# Designing a minibinder around a phosphatase tryptophan

A tryptophan, with its broad, flat indole ring, sits on a helix at this site on the target, a protein-tyrosine-phosphatase. The binder is an 81-residue miniprotein with three helices. All structures and effects here come from comparing computed predictions, and none is measured.

Target sequence: MIKNVLIVCHANVCRSPAAEQLFRERLSEQTGSRPESFQSAGLRARDGDDMDPVMQWLLAERGVKVGGHQSRRLTSRLVRSADLVLVTERRQVAAVERIEPTARGKVYALGNWENSDVSDPHGLHESAYRQSLELMDRMVKGWLSRICQ

Starting binder: NKEREEILERARRLFRKFMKFLKNSSIEKAEKMLRPILKELEKLAAKTDNPKIKKLLKQFMRIFKSLYKSYVRRKRREKRQ

A model of the two together, with the target as the first chain:
């Protein structure tokens, strides 16, 4: 049973905190067995940065709760405490496993079922953020349908 | 819901205007642009009886403040270089 899910991107200011909130929002639409917590962190994050404000805007437009996020660096302890670790890019699987080798077998790309990555929209036009968010929302729904059965 | 859609459209126009403004602005000018945006959102929140809409408007106000804060941080970093 998957209780604790950790979402990981590079900086923990855009992709992974957005995916974290999407998981929480879409979980309320699920029945059956369900995770107890969603968290996020970044492979090269600074601690204490706010979520990217364009991403905050787009989440709020969709009725998804925003606020309270502070970026944090991924640690071995966070990885060990998670039942499932989801990375925004496939190459980050190895990076997480280097931090915590015992995580082998519970680290997957968020886009695993599509064999795709979530590109970093940071600093790009609003349309890149929208595309990234739509992609993540689809990926989140796919994961929830698998882990909530 | 008609009221929610109307508020989203007004907020979206303000957001895009503010983002465009920040491209060619300064810290002082950005603060002066932010103030009327926050006042408009505050007035809309005071007028509605719908608590979900009040909450949404407060979220938008926090996001505009966050946009300004991020802009200031970036500008200060650029000056130190």
């Amino acid at each position: 049973m998957i209780k604790n899910v950790l979402i990981v991107c590079h900086a923990n200011v855009c992709r992974s905190p957005a995916a974290e909130q999407l998981f929480r929002e879409r979980l309320s639409e699920q029945t059956g067995s369900r995770p107890e917590s969603f968290q996020s962190a970044g492979l090269r994050a600074r601690d204490g940065d706010d979520m990217d404000p364009v991403m905050q805007w787009l989440l709020a437009e969709r009725g998804v709760k925003v606020g309270g996020h502070q970026s944090r660096r991924l640690t071995s302890r966070l990885v060990r405490s998670a039942d499932l670790v989801l990375v925004t890019e496939r190459r980050q699987v190895a990076a997480v496993e280097r931090i915590e080798p015992t995580a082998r077998g519970k680290v997957y790309a968020l886009g695993n079922w599509e064999n795709s990555d979530v590109s970093d929209p940071h600093g790009l036009h609003e349309s890149a953020y929208r595309q990234s968010l739509e992609l993540m929302d689809r990926m989140v729904k796919g994961w929830l349908s698998r882990i909530c059965q | 819901n008609k009221e929610r859609e109307e508020i989203l459209e007004r907020a979206r126009r303000l957001f895009r205007k503010f983002m465009k403004f920040l491209k060619n602005s300064s810290i002082e000018k950005a603060e002066k642009m932010l103030r009327p945006i926050l006042k408009e959102l505050e007035k809309l929140a005071a007028k509605t009886d719908n608590p979900k809409i009040k909450k949404l408007l407060k979220q938008f106000m926090r996001i505009f403040k966050s946009l300004y804060k991020s802009y200031v941080r970036r500008k200060r970093r650029e000056k130190r270089q």

At the start, binder residues A11 and F15 on helix 1 and F60, I63 and F64 on helix 3 surround target W57. Binder R12 and R16 form salt bridges with target E61 and E126, respectively.

Each mutant is made from, and compared with, the incumbent, the best design so far. Residues belong to the binder unless marked as the target's.

## The helices facing the tryptophan

How would you describe the predicted impact of L8->H, R12->Q, F64->Y and R73->D on binding? Strongly negative, so the starting design stays. Glutamine cannot keep R12's salt bridge to target E61, and tyrosine adds a hydroxyl where F64 meets target W57. Either could hurt, but the mutant has no reliable pose to inspect.

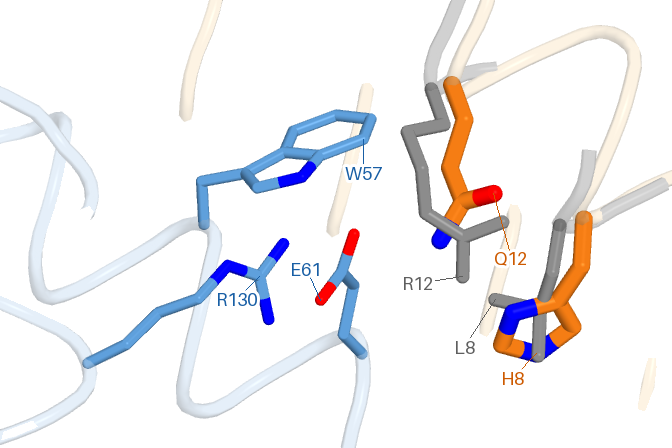
R12->Q and L8->H laid onto the earlier pose near target W57, E61 and R130, with old side chains gray, new ones orange and target residues blue. Only one of the repeated predictions is pictured each time, with dashes for its possible hydrogen bonds; the text follows the consensus of the predictions, so the two can differ.

True or false: R12->H, F15->Y, R16->K and F64->L would cost the binder some predicted binding. True, a great deal is lost. Both salt-bridging arginines and two rings touching target W57 change together. The model cannot place this mutant confidently, and no single replacement can be blamed.

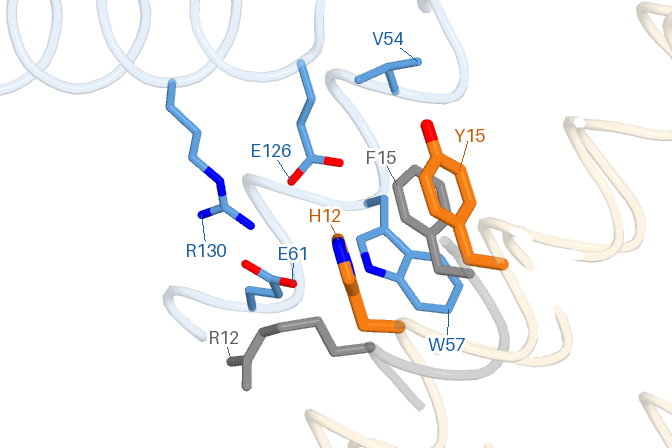
R12->H and F15->Y near target V54, W57, E61, E126 and R130.

Do Q59->W, F60->I, I63->W and S66->Y weaken or strengthen the modelled grip? They weaken it greatly. Along helix 3, W59 reaches target A60, W63 keeps the old contacts, and Y66 hydrogen-bonds to target D50. However, positions 60 and 64 both lose target W57, suggesting that new contacts at the rim cannot make up for central packing.

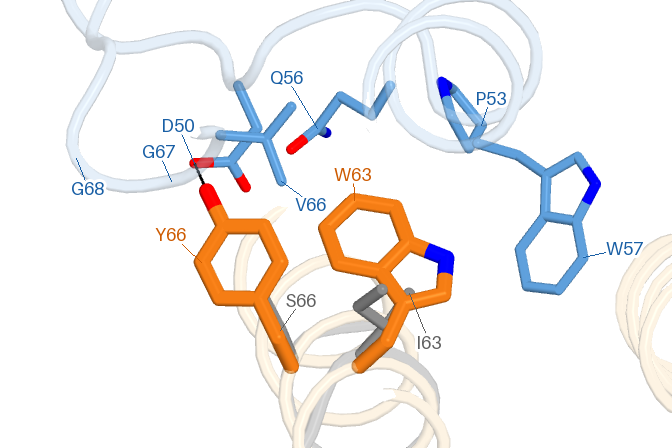
I63->W and S66->Y, with the old binder laid onto the new pose, near target D50, P53, Q56, W57, V66, G67 and G68.

## The outer positions and the rim

What impact is F21->A expected to have on binding? Positive, most likely, and this mutant becomes the incumbent. Neither side chain at this helix 1 position holds a target contact. Elsewhere, R12, M19 and Q59 gain packing against target E61, P53 and A60, respectively, while I63 leaves target Q56. Removing the ring may let the helices settle differently.

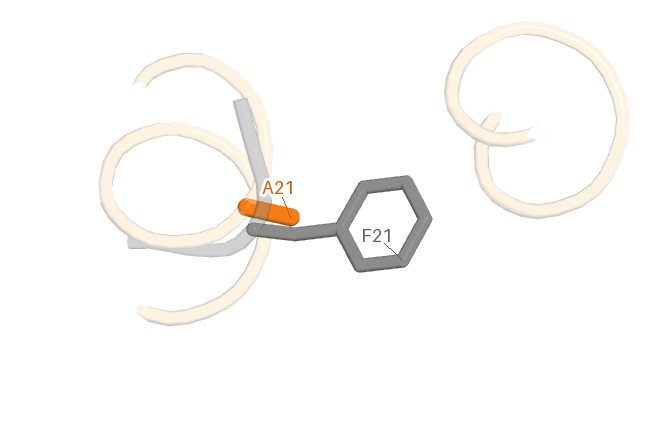
F21->A, with the old binder laid onto the new pose and no target residue close enough to draw.

True or false: R35->E, A46->S, S66->H and R77->Q would reduce predicted binding. False; it improves, and all four are carried forward. Positions 35 and 46, on helix 2, stay off the target. H66 grazes target D50 and Q56, while Q59 loses its hold on target V66. Q77 removes a positive charge near target R46, which may ease repulsion, though its share is not isolated.

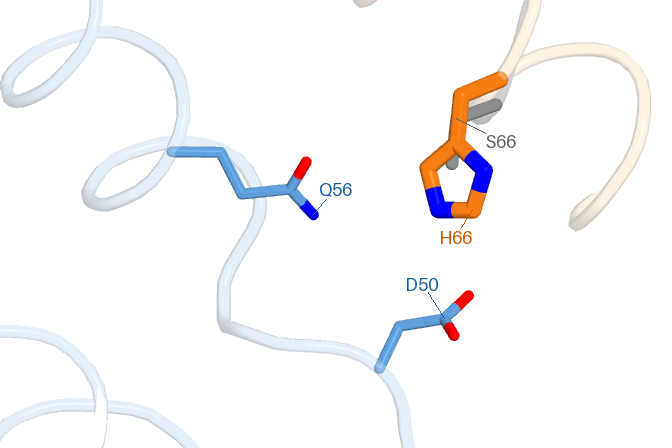
S66->H beside target D50 and Q56.

Would R12->Q, F60->H and S70->M loosen or tighten the predicted grip? They loosen it sharply, leaving no trustworthy pose. The incumbent uses these positions for a salt bridge to target E61, packing against target W57, A60 and E61, and a hydrogen bond to target D50. Losing the charge, making the ring polar and removing the hydroxyl could each contribute.

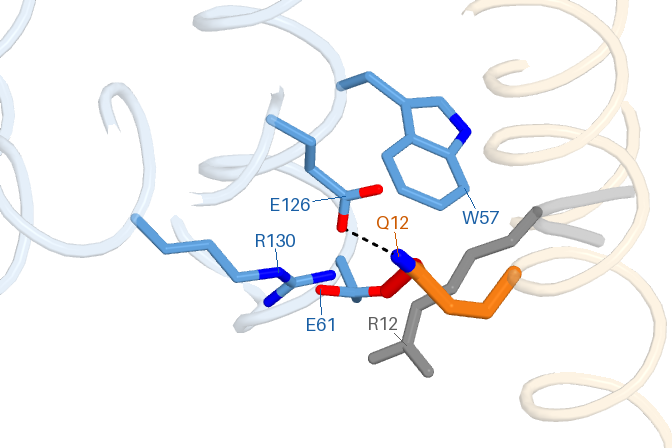
R12->Q near target W57, E61, E126 and R130.

How would you describe the computed impact of Q59->E? Negligible, most likely, so Q59 stays. Glutamine rests against target A60, whereas glutamate only brushes target A60 and V66. R62 gains a hydrogen bond to the backbone of target V66 as I63 loses target W57, changes that may offset each other.

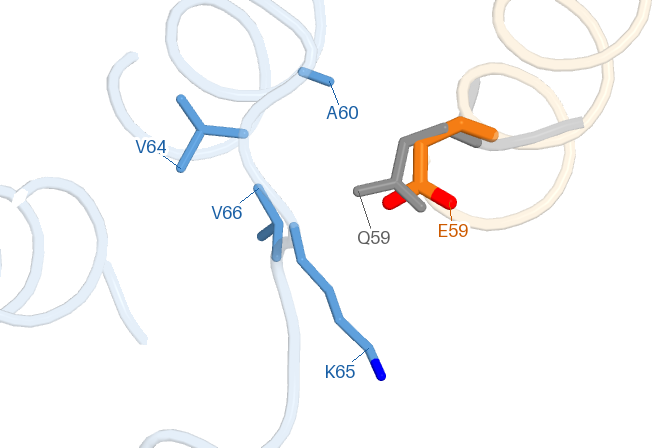
Q59->E near target A60, V64, K65 and V66.

True or false: F15->T, M19->F, Q59->S and H66->Y would cost predicted binding. True, and heavily. Threonine is probably too small to cover target V54 and W57 as F15 does, and the side chains touching target P53 and A60 change too. With the mutant's placement uncertain, the cause remains open.

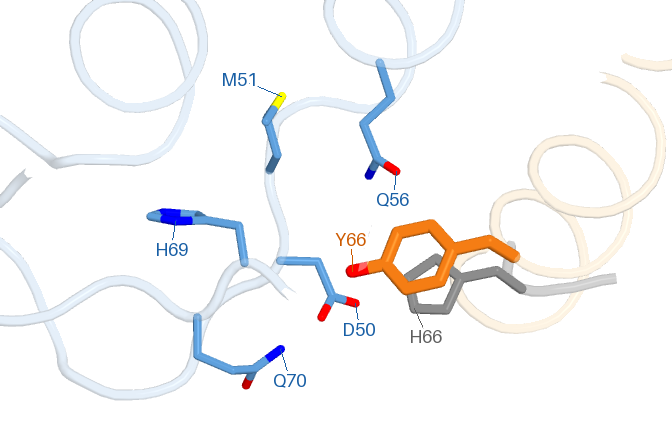
H66->Y near target D50, M51, Q56, H69 and Q70.

Do A11->S, M33->I and R73->K weaken or strengthen the expected grip? They strengthen it, giving a new incumbent. Serine is small enough to keep alanine's contact with target W57, I33 stays off the target, and K73 skims target Q70. H66 gains a hydrogen bond to target D50, while I63 loses target W57. That bond may help, but no one replacement can take the credit.

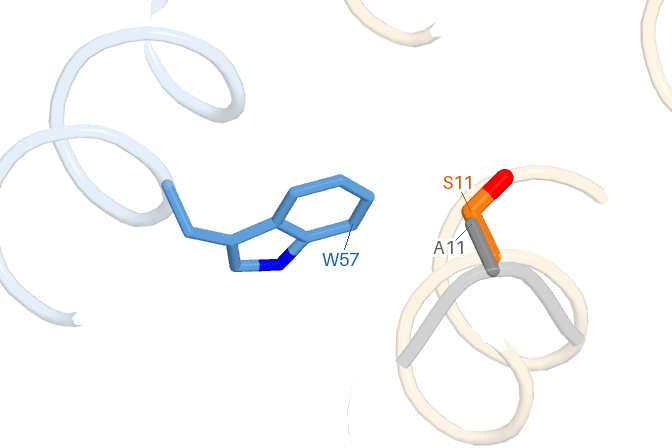
A11->S against target W57.

What is the predicted impact of K39->A on binding? Negligible, and the incumbent keeps K39. Neither residue at this helix 2 position engages the target, which probably explains the indifference.

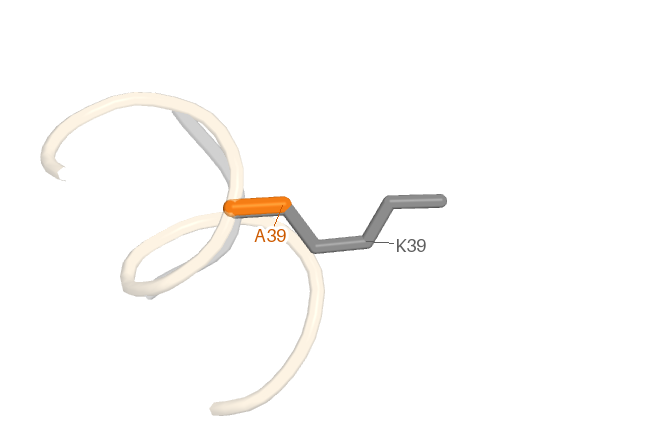
K39->A, with no target residue close enough to draw.

## The aromatic center and its charged border

True or false: F60->I would cost the binder some modelled binding. True, and the loss is large. Phenylalanine spans target W57, A60 and E61, while isoleucine reaches only the tryptophan. R12's packing against target E61 and H66's hydrogen bond to target D50 also disappear. This lone replacement suggests that hydrophobicity is not enough here without the ring's reach and flat shape.

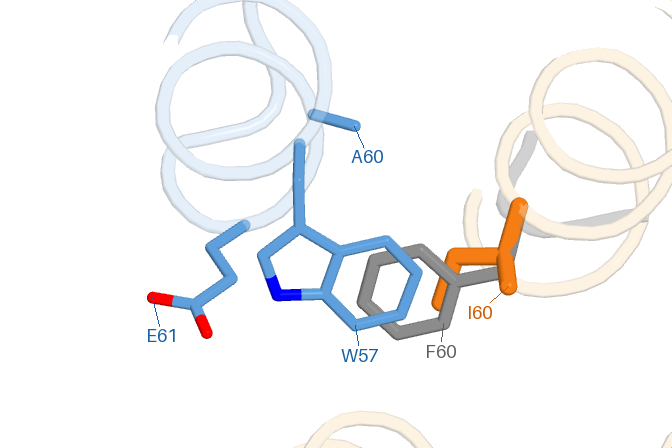
F60->I against target W57, A60 and E61.

Do R4->S, L8->Q, R12->L and Q59->K weaken or strengthen the computed grip? They weaken it greatly. In a shifted pose, Q8 hydrogen-bonds to target R130 and L12 lies against target W57 and E126. Both salt bridges vanish, as do the hydrogen bonds from R4 and Q59 to the backbone of target E61 and V64. The new contacts seem a poor exchange for those polar anchors.

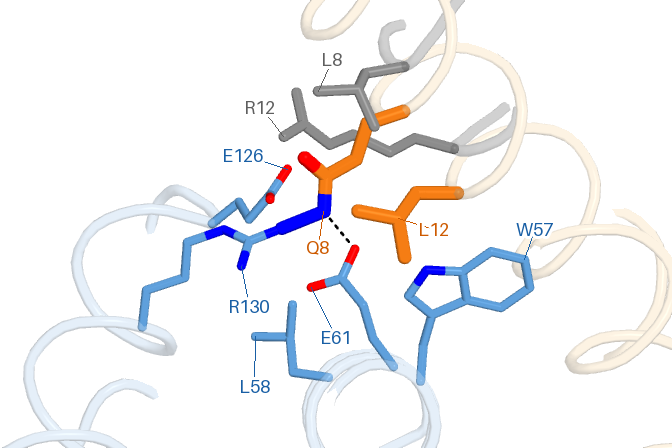
R12->L and L8->Q, with the old binder laid onto the new pose, near target W57, L58, E61, E126 and R130.

How would you describe the expected impact of T48->S, F60->I, F64->N and R80->A? Strongly negative. Positions 48 and 80 hold no target contact before or after. I60 again touches only target W57, and the small, polar N64 loses that ring. Since F60->I is damaging alone, the cost of F64->N cannot be read separately.

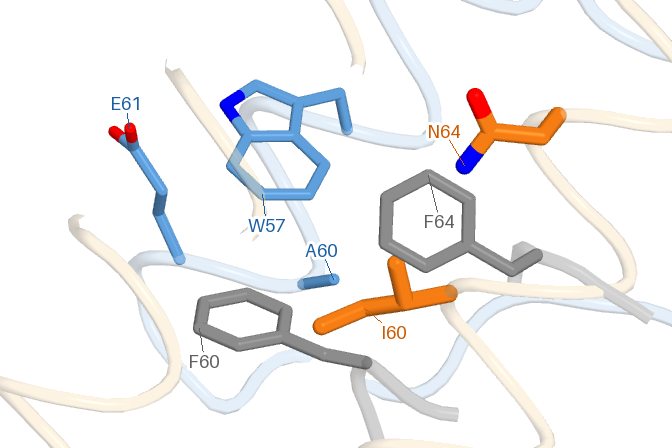
F60->I and F64->N near target W57, A60 and E61.

True or false: R4->L, F15->Y, L56->Y and K73->H would lower predicted binding. True, by a wide margin, and no dependable pose emerges. Leucine's side chain cannot make R4's hydrogen bond to the backbone of target E61. The tyrosines may also crowd the places where F15 meets target V54 and W57 and L56 meets target E61.

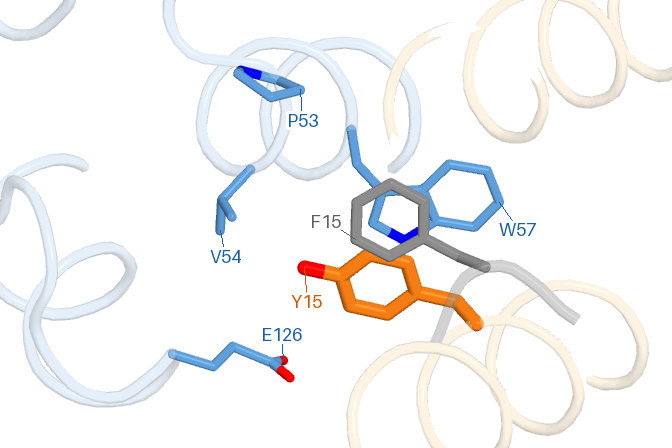
F15->Y near target P53, V54, W57 and E126.

Would L8->Y, M19->N and L56->D loosen or tighten the modelled grip? They loosen it severely. Both leucines lie against target E61 in the incumbent, and M19 covers target P53. Aspartate could repel that glutamate, and asparagine offers the proline less nonpolar surface, but the pose is too uncertain to check either idea.

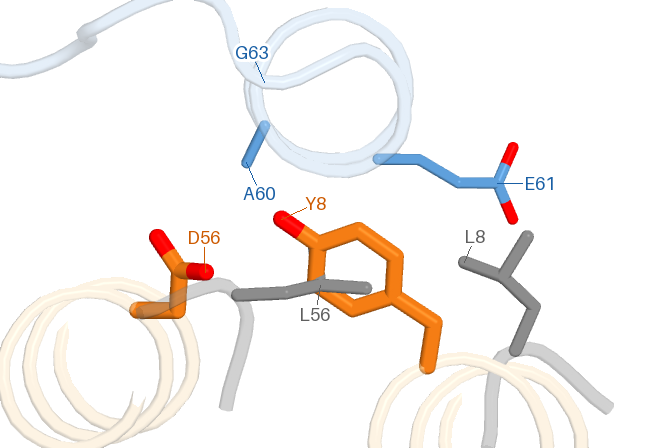
L8->Y and L56->D near target A60, E61 and G63.

What impact are R12->Y, R16->A, L56->Y and Q77->D predicted to have? A strongly negative one. The mutant gives up the helix 1 charges that pair with target E61 and E126. That is a plausible cause, although L56's packing may suffer too, and the model settles on no clear arrangement.

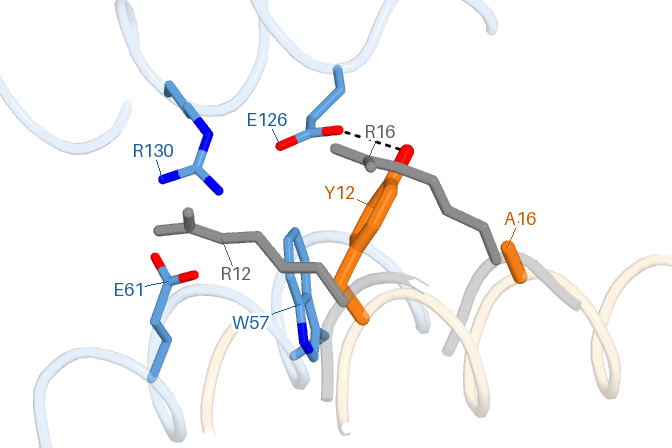
R12->Y and R16->A near target W57, E61, E126 and R130.

True or false: F60->T, H66->Q and K73->L would cost computed binding. True, much is lost, along with any convincing pose. Threonine, like isoleucine, probably cannot span target W57, A60 and E61 as F60 does. Replacing H66, which bonds to target D50, may add to the damage.

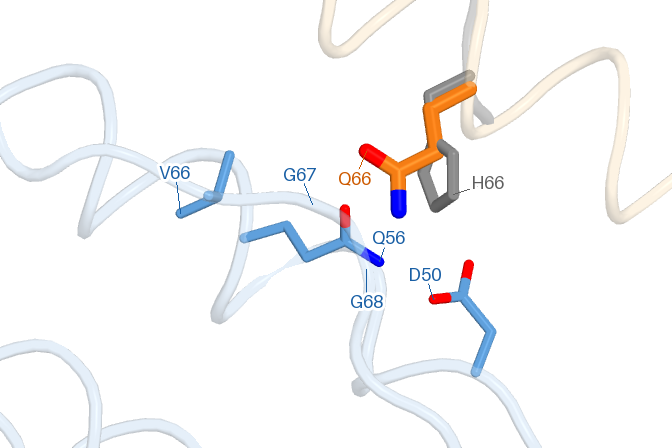
H66->Q laid onto the earlier pose near target D50, Q56, V66, G67 and G68.

Does F15->W weaken or strengthen the predicted grip? It weakens it greatly. W15 still touches target V54 and W57, and even adds a hydrogen bond to target E126. Yet the binder shifts: I63 gains target Q56 and W57, while M19 leaves target P53 and Q59 leaves target A60. The larger ring appears to fit only at its neighbors' expense.

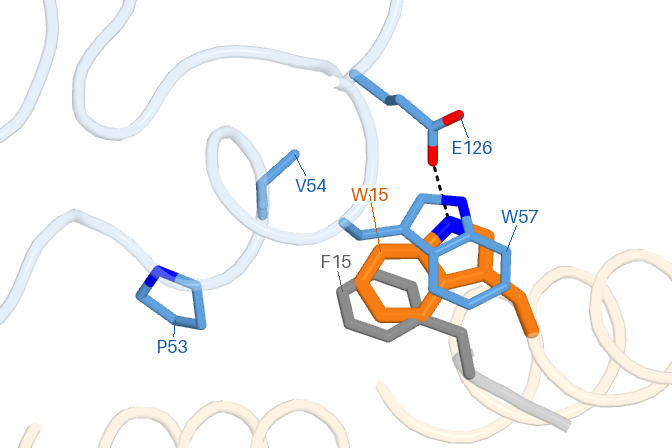
F15->W near target P53, V54, W57 and E126.

## The whole interface

The best design carries A11->S, F21->A, M33->I, R35->E, A46->S, S66->H, R73->K and R77->Q. Its interface is modelled with confidence, and its predicted binding is far better than the starting design's.

Final binder: NKEREEILERSRRLFRKFMKALKNSSIEKAEKILEPILKELEKLASKTDNPKIKKLLKQFMRIFKHLYKSYVKRKRQEKRQ

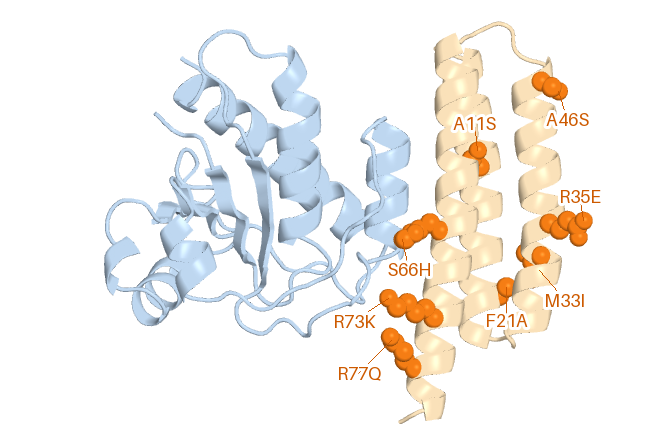
The final complex, with the target pale blue, the binder pale orange and side chains that differ from the start as orange spheres.

The predictions favor phenylalanines around target W57. The evidence is firmest at F60, where isoleucine seems too short, and F15, where tryptophan seems too large. F64 and a small residue at position 11 complete the cluster, though neither is tested alone.

Around that center, the favored design keeps R12 and R16 for target E61 and E126, leucines at 8 and 56 against target E61, and nonpolar M19 and L67 over target P53. At the rim, H66 and S70 hydrogen-bond to target D50, and R4 and Q59 to the target's backbone. Support for these comes mostly from contacts and combined replacements, and position 59 also tolerates glutamate.

The predictions argue against resizing the central rings, removing the salt bridges, or trading central packing for a new hydrogen bond. They favor keeping the center intact while exploring the rim and positions off the interface, such as 21.